A binder for this site on the DUF2442 domain-containing protein from Aquificales has a mixed surface to match. Exposed strands carry nonpolar side chains that offer close packing, while nearby loops present carboxylates and amides that need partners if they are to give up their water. The binder here is a helical miniprotein of 94 residues. All structures are modeled, and every effect on binding should be read as a prediction drawn from them.

Target sequence: MIIIEHDDHFEIGFEEFTPQNEINFSIAPLGEDYRILIFDDKQITVPYQFIKELYKKPLIKLFTYVKLEENGMIVGHPIADIEVDRNAVWKVL

Starting binder: GLSALEGASPAEVVEIAGEIFAEIISGLERRAAEEAESEEERERARRLIEIVRFHESNFLRFLRRNAAKGVSAERLRRISRTRLSAMMEMARNN

A model of the two together, with the target as the first chain:
Amino acid sequence: MIIIEHDDHFEIGFEEFTPQNEINFSIAPLGEDYRILIFDDKQITVPYQFIKELYKKPLIKLFTYVKLEENGMIVGHPIADIEVDRNAVWKVL
Amino acid sequence: GLSALEGASPAEVVEIAGEIFAEIISGLERRAAEEAESEEERERARRLIEIVRFHESNFLRFLRRNAAKGVSAERLRRISRTRLSAMMEMARNN
Repeated sequence: MIIIEHDDHFEIGFEEFTPQNEINFSIAPLGEDYRILIFDDKQITVPYQFIKELYKKPLIKLFTYVKLEENGMIVGHPIADIEVDRNAVWKVL
Repeated sequence: GLSALEGASPAEVVEIAGEIFAEIISGLERRAAEEAESEEERERARRLIEIVRFHESNFLRFLRRNAAKGVSAERLRRISRTRLSAMMEMARNN
């Protein structure tokens, strides 16, 4: 799994992520200090500080990737752009 | 629990996911009513129930829509296993 921060968005990449017509994205709380990002059958736990930064740049560009055996280069393929809604589940709390 | 998803058809995935959400909510209700030792603990359990109900509503809608579009049972099972595992982890660790 790879996270890349840009000036106006985040890129998040998973190895062996099969694209679909629609990504089921959500954020779930894990105590006070952590949040779980869920993208279909993939998930990642991040510090709550990451969520604060995500709200400032509320765009995630999902990609899948492979590593080439011969030179270790990473080849990525875009999957989806996800706009993060500030009205996600944790605001109900 | 999650082993109930093995071999499930798309319609069965929807039913089993609903049952597992109900089990998680029931456990949180028992925590609030029977196990909590302070009002703070009871309030936390009630807030978690609200979170789980919100996830349940959105996820079952997603599952039903994608089952109707012909998404494979295997994919629905994988997505459900990931979602429900996250909900169980959230409930256990909060």

The binder meets the target mainly through its second and third helices. Each variant is made from, and compared with, the best design so far, called the template.

For the Asn66→Gln variant, we'd expect binding to be much stronger than the template's. Asn66, on the binder's second helix, only grazes the target's Glu22, whereas glutamine hydrogen-bonds to both Asn21 and Glu22. The extra methylene probably brings the amide within reach of this loop. The binder's His55 also gains a hydrogen bond to the backbone of target Ile27. This variant becomes the template.

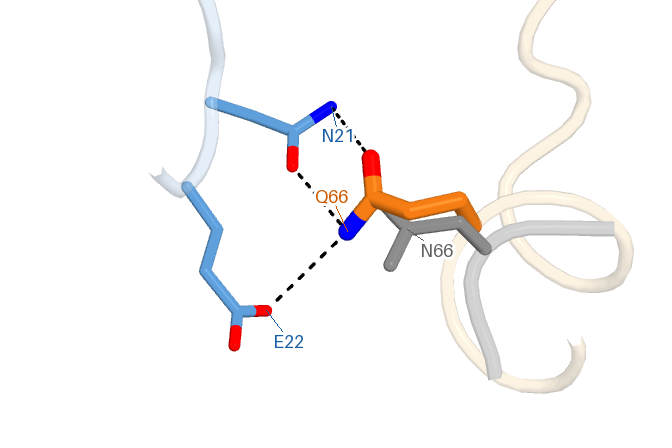
Asn66→Gln beside target Asn21 and Glu22, with the old side chain gray, the new one orange and target residues blue. Throughout, dashed lines are the polar contacts of just the one model drawn; a bond that most other predictions lack is treated as absent in the text.

Arg75→Gln brings a steep decline in predicted affinity. Arg75, on the third helix, packs against the target's Gln20 and forms a salt bridge with Asp40. Glutamine is shorter and uncharged, presumably a poorer partner for this acidic region, and the model finds no reliable placement for the binder. Arginine stays.

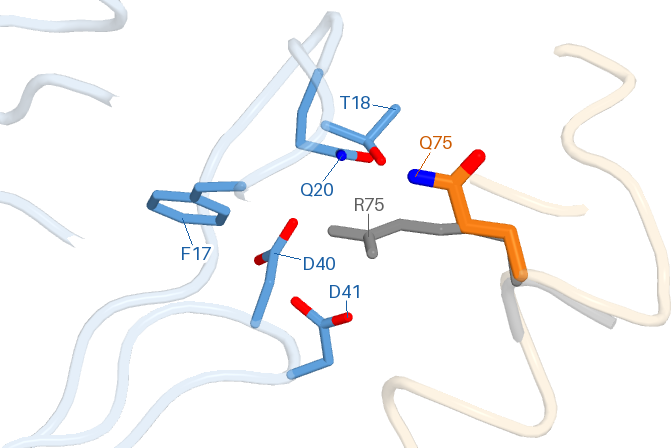
Arg75→Gln laid onto the template's pose, near target Thr18, Gln20 and Asp40.

In the modeled complex, Phe54→Val is an affinity-enhancing change. Both side chains pack against the target's Val89 from the second helix, so the contacts do not explain the gain. A compact group may simply fit more easily than an aromatic ring. Val54 joins Gln66 in the template.

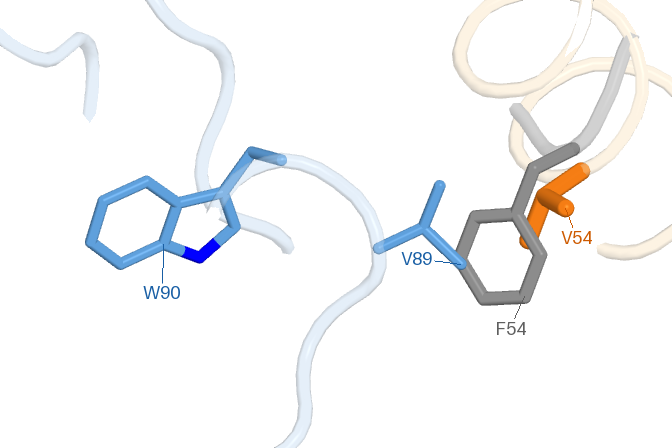
Phe54→Val beside target Val89 and Trp90.

With Asn58→Asp, we'd expect binding on par with the template's. Asn58, on the second helix, only brushes the target's Asn24, and aspartate makes no lasting contact. The position seems too loosely engaged for the new charge to matter, and the change is not kept.

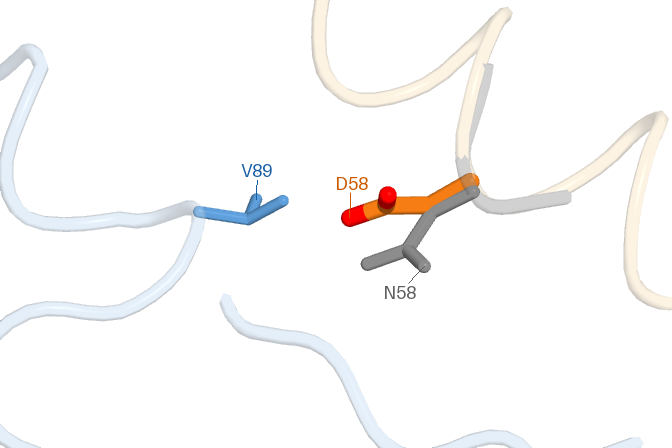
Asn58→Asp shown with target Val89.

Predicted affinity falls sharply with Met90→Phe. The binder's Met90, late in the third helix, rests against the target's Pro29; with phenylalanine, no dependable pose emerges. Both residues are nonpolar, which suggests that shape is the difficulty: a flexible chain can settle around the proline where a rigid ring may not. Methionine is retained.

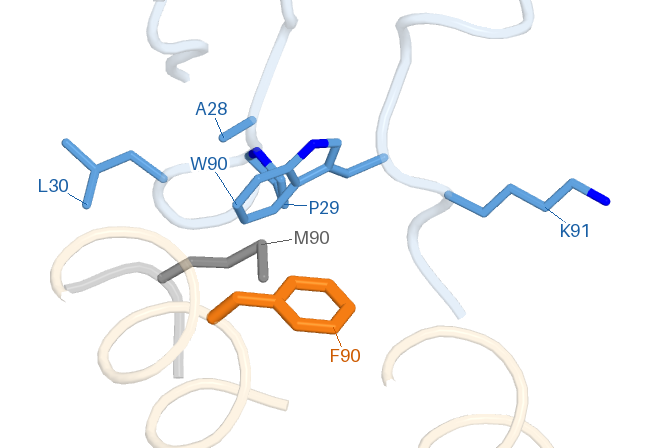
Met90→Phe beside target Ala28, Pro29 and Leu30.

Arg75→Lys is computed to be an affinity-neutral change. In the current template, arginine hydrogen-bonds to the backbone of target Thr18, packs against Pro19 and Gln20, and pairs with Asp40. Lysine preserves the Thr18 bond and the Gln20 packing but loses the rest. A long, positively charged donor apparently suffices, even without a direct salt bridge. The template keeps arginine.

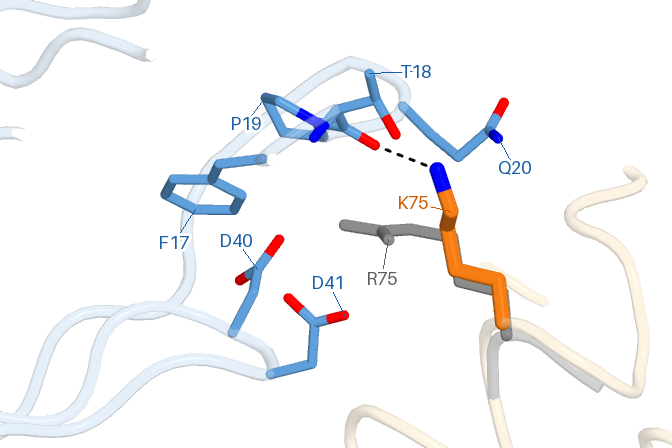
Arg75→Lys near target Thr18, Pro19, Gln20 and Asp40.

For Arg75→Met, we'd expect far weaker binding than the template's. The binder no longer has a credible pose in which to assess arginine's former contacts. Methionine offers length, but it has no charge and cannot donate a hydrogen bond to target Thr18. Since neutral glutamine also fares badly while lysine is tolerated, positive charge is the likely requirement. The change is dropped.

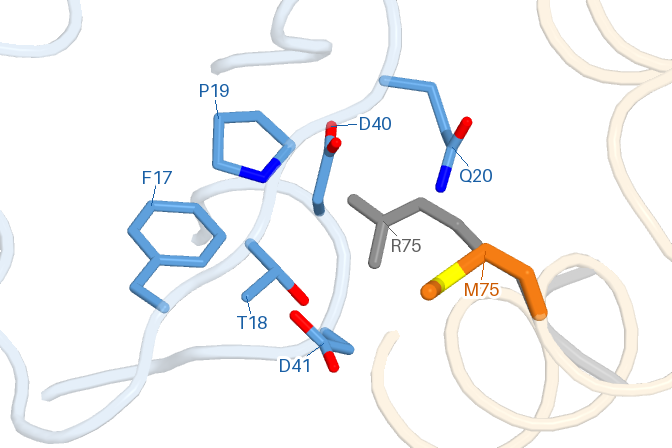
Arg75→Met laid onto the template's pose, near target Thr18, Gln20 and Asp40.

Ile79→Tyr shows no real departure from the template in predicted affinity. Isoleucine, on the third helix, lies against the target's Asp40, and the larger tyrosine reaches Asp41 as well. Meanwhile the binder's Arg75 loses its salt bridge to Asp40. The gain and loss may offset each other, or both may be minor. Ile79 remains.

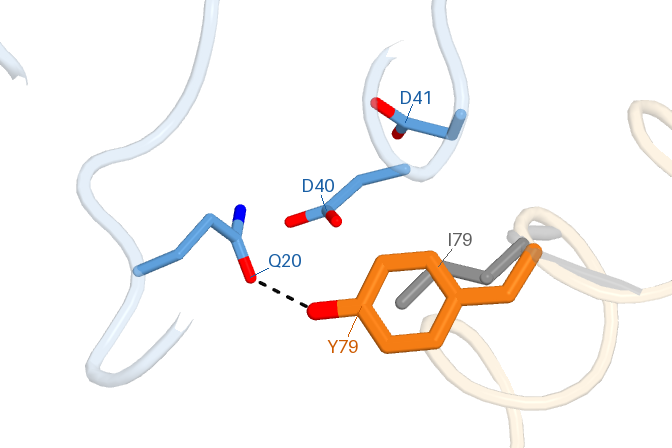
Ile79→Tyr beside target Gln20, Asp40 and Asp41.

In the model, Ala86→Pro is a strongly affinity-reducing change. Alanine packs against the target's Ile38, but with proline the binder shifts and this position meets target Pro78 instead. Binder Ile51 leaves target Pro29, Lys69 loses a salt bridge to Glu22, and Thr82 loses its bond to the Asp41 backbone. Proline lacks the backbone NH that a helix needs, so it plausibly distorts the third helix and disturbs distant contacts. Alanine stays.

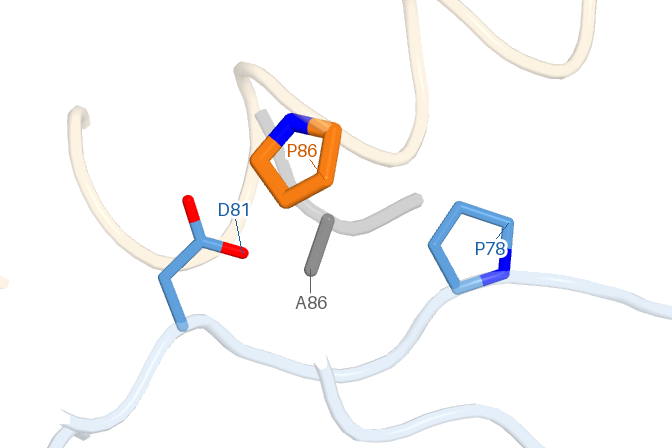
Ala86→Pro near target Pro78 and Asp81, with the old binder laid onto the new pose.

For the reversion Gln66→Asn, we'd expect binding well below the template's. Asparagine manages a hydrogen bond to the target's Glu22 this time, but gives up the one to Asn21. This supports the idea that the amide needs glutamine's reach to engage both residues, and Gln66 is kept.

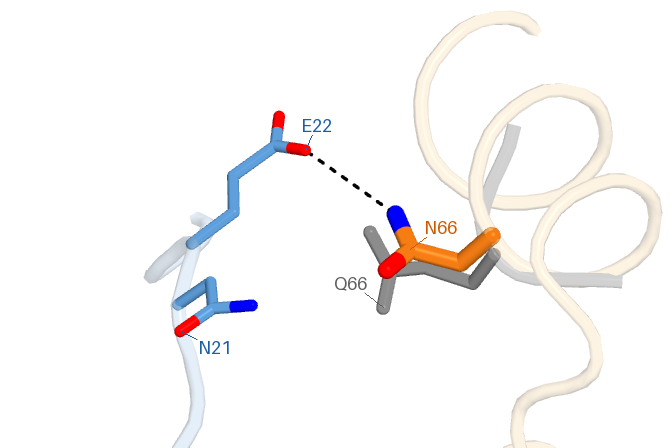
Gln66→Asn beside target Asn21 and Glu22.

Ile51→Arg causes a large drop in predicted affinity. From the second helix, isoleucine nestles against the target's Pro29, Trp90, Val92 and Leu93. Arginine would bring a strongly hydrated charge into this nonpolar patch, a likely reason why the modeled binder finds no convincing position. The template is unchanged.

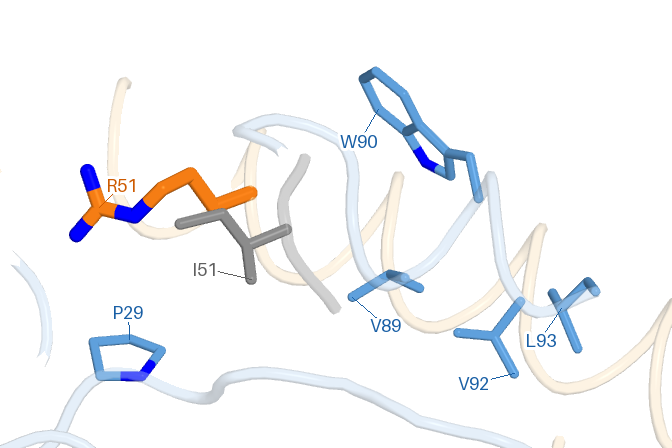
Ile51→Arg near target Pro29, Trp90, Val92 and Leu93.

Glu89→Ser is likewise modeled as a change that greatly reduces affinity. The binder's Glu89, on the third helix, packs against target Leu30, which serine scarcely reaches. Binder Gln66 also loses its hydrogen bond to target Asn21, and binder Asn94 its bond to the Pro29 backbone. Glutamate's methylenes probably serve as packing surface despite the charged tip, though its greater helix propensity could also contribute. Glu89 is retained.

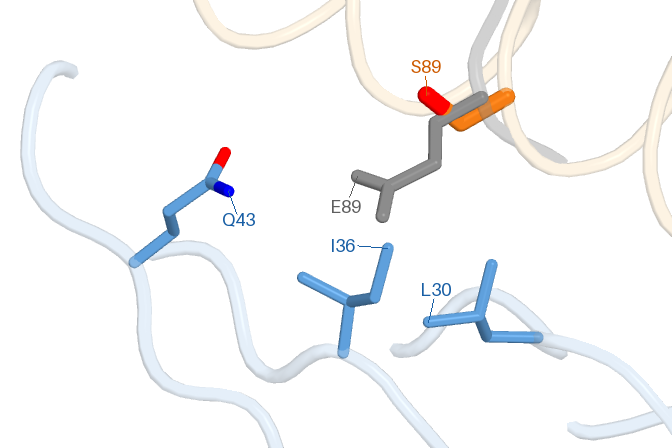
Glu89→Ser near target Leu30, Ile36 and Gln43.

With Met90→His, we'd expect binding to be much weaker than the template's. Methionine's packing on target Pro29 gives way to a complex with no trustworthy pose. Histidine is more polar than phenylalanine but shares its flat rigidity, so the results together suggest that a ring is a poor fit here. Methionine again stays.

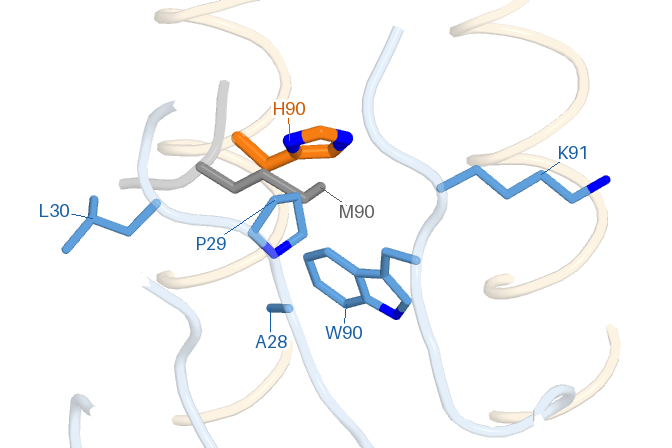
Met90→His beside target Ala28, Pro29 and Leu30.

Predicted affinity declines steeply with Gln66→Lys. Glutamine's hydrogen bonds are replaced by glancing contacts with target Gln20, Asn21 and Glu22. The binder's Lys69 loses its salt bridge to Glu22, although Asn94 gains packing on target Leu30. A cation might seem suited to a glutamate, but with binder Arg65 and Lys69 already close by, a well-placed amide appears more useful. The change is discarded.

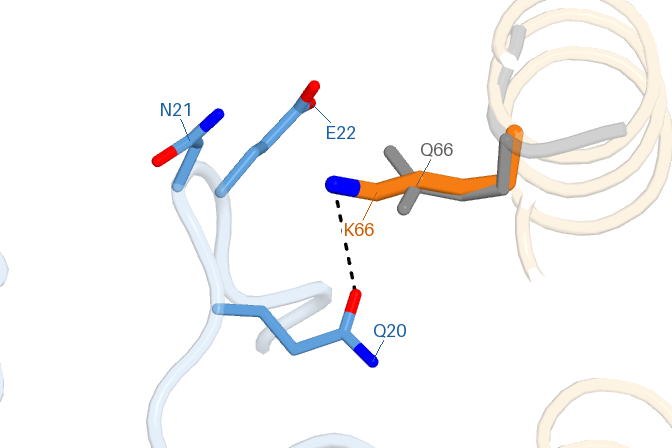
Gln66→Lys beside target Gln20, Asn21 and Glu22.

In the computed complex, Arg83→Ile is a severely affinity-reducing change. Arg83, on the third helix, hydrogen-bonds to the target's Ser26 and to Asn24, including its backbone, and packs against Ile38. The isoleucine variant yields no reliable pose. A short, branched hydrocarbon presumably leaves those polar groups without a partner, and the template keeps arginine.

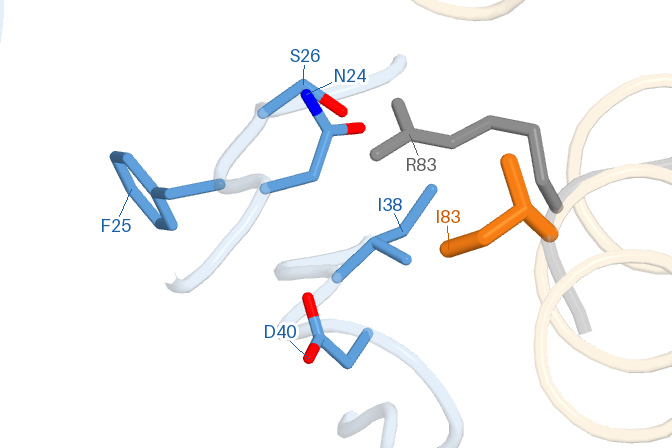
Arg83→Ile laid onto the template's pose, near target Asn24, Ser26 and Ile38.

For Arg83→Lys, we'd expect stronger binding than the template's. Lysine retains the hydrogen bond to target Ser26 while giving up the contacts with Asn24 and Ile38, so the contacts alone do not account for the improvement. Its slimmer tip may fit more comfortably while still supplying the charge and donor that isoleucine lacks. Lys83 is carried forward.

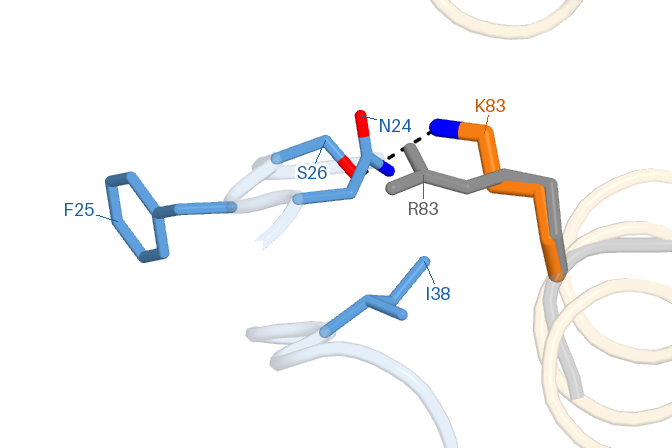
Arg83→Lys beside target Asn24, Ser26 and Ile38.

The best design overall combines Phe54→Val, Asn66→Gln and Arg83→Lys. It is predicted to bind far better than the starting binder, and its interface is modeled with confidence.

Final binder: GLSALEGASPAEVVEIAGEIFAEIISGLERRAAEEAESEEERERARRLIEIVRVHESNFLRFLRRQAAKGVSAERLRRISRTKLSAMMEMARNN

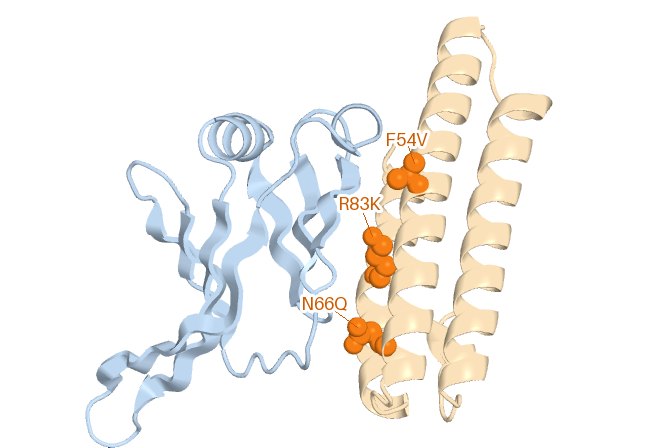
The final complex, with the target pale blue, the binder pale orange and the side chains that differ from the start as orange spheres.

At the polar part of this target, the predictions favor glutamine at binder position 66 to engage Asn21 and Glu22, and arginine or lysine at 75 beside Thr18 and Gln20. At 83 they favor a long, cationic donor to target Ser26, preferably lysine. In the final model, binder Arg65 and Arg78 add salt bridges to target Glu22 and Asp41, while His55 and Thr82 bond to the target's backbone, though none of these is varied.

At the nonpolar part, the predictions favor a hydrophobic residue such as isoleucine at binder position 51 and flexible methionine at 90, both against target Pro29. They also favor helix-compatible alanine at 86 against Ile36 and Ile38, and a side chain at 89 long enough to reach Leu30. Valine is preferred to phenylalanine at 54, although it shows no direct contact in the final model, and positions 58 and 79 tolerate the substitutions tried. The choices to avoid, on this computed evidence, are arginine at 51, asparagine or lysine at 66, neutral residues at 75, isoleucine at 83, proline at 86, serine at 89 and rings at 90.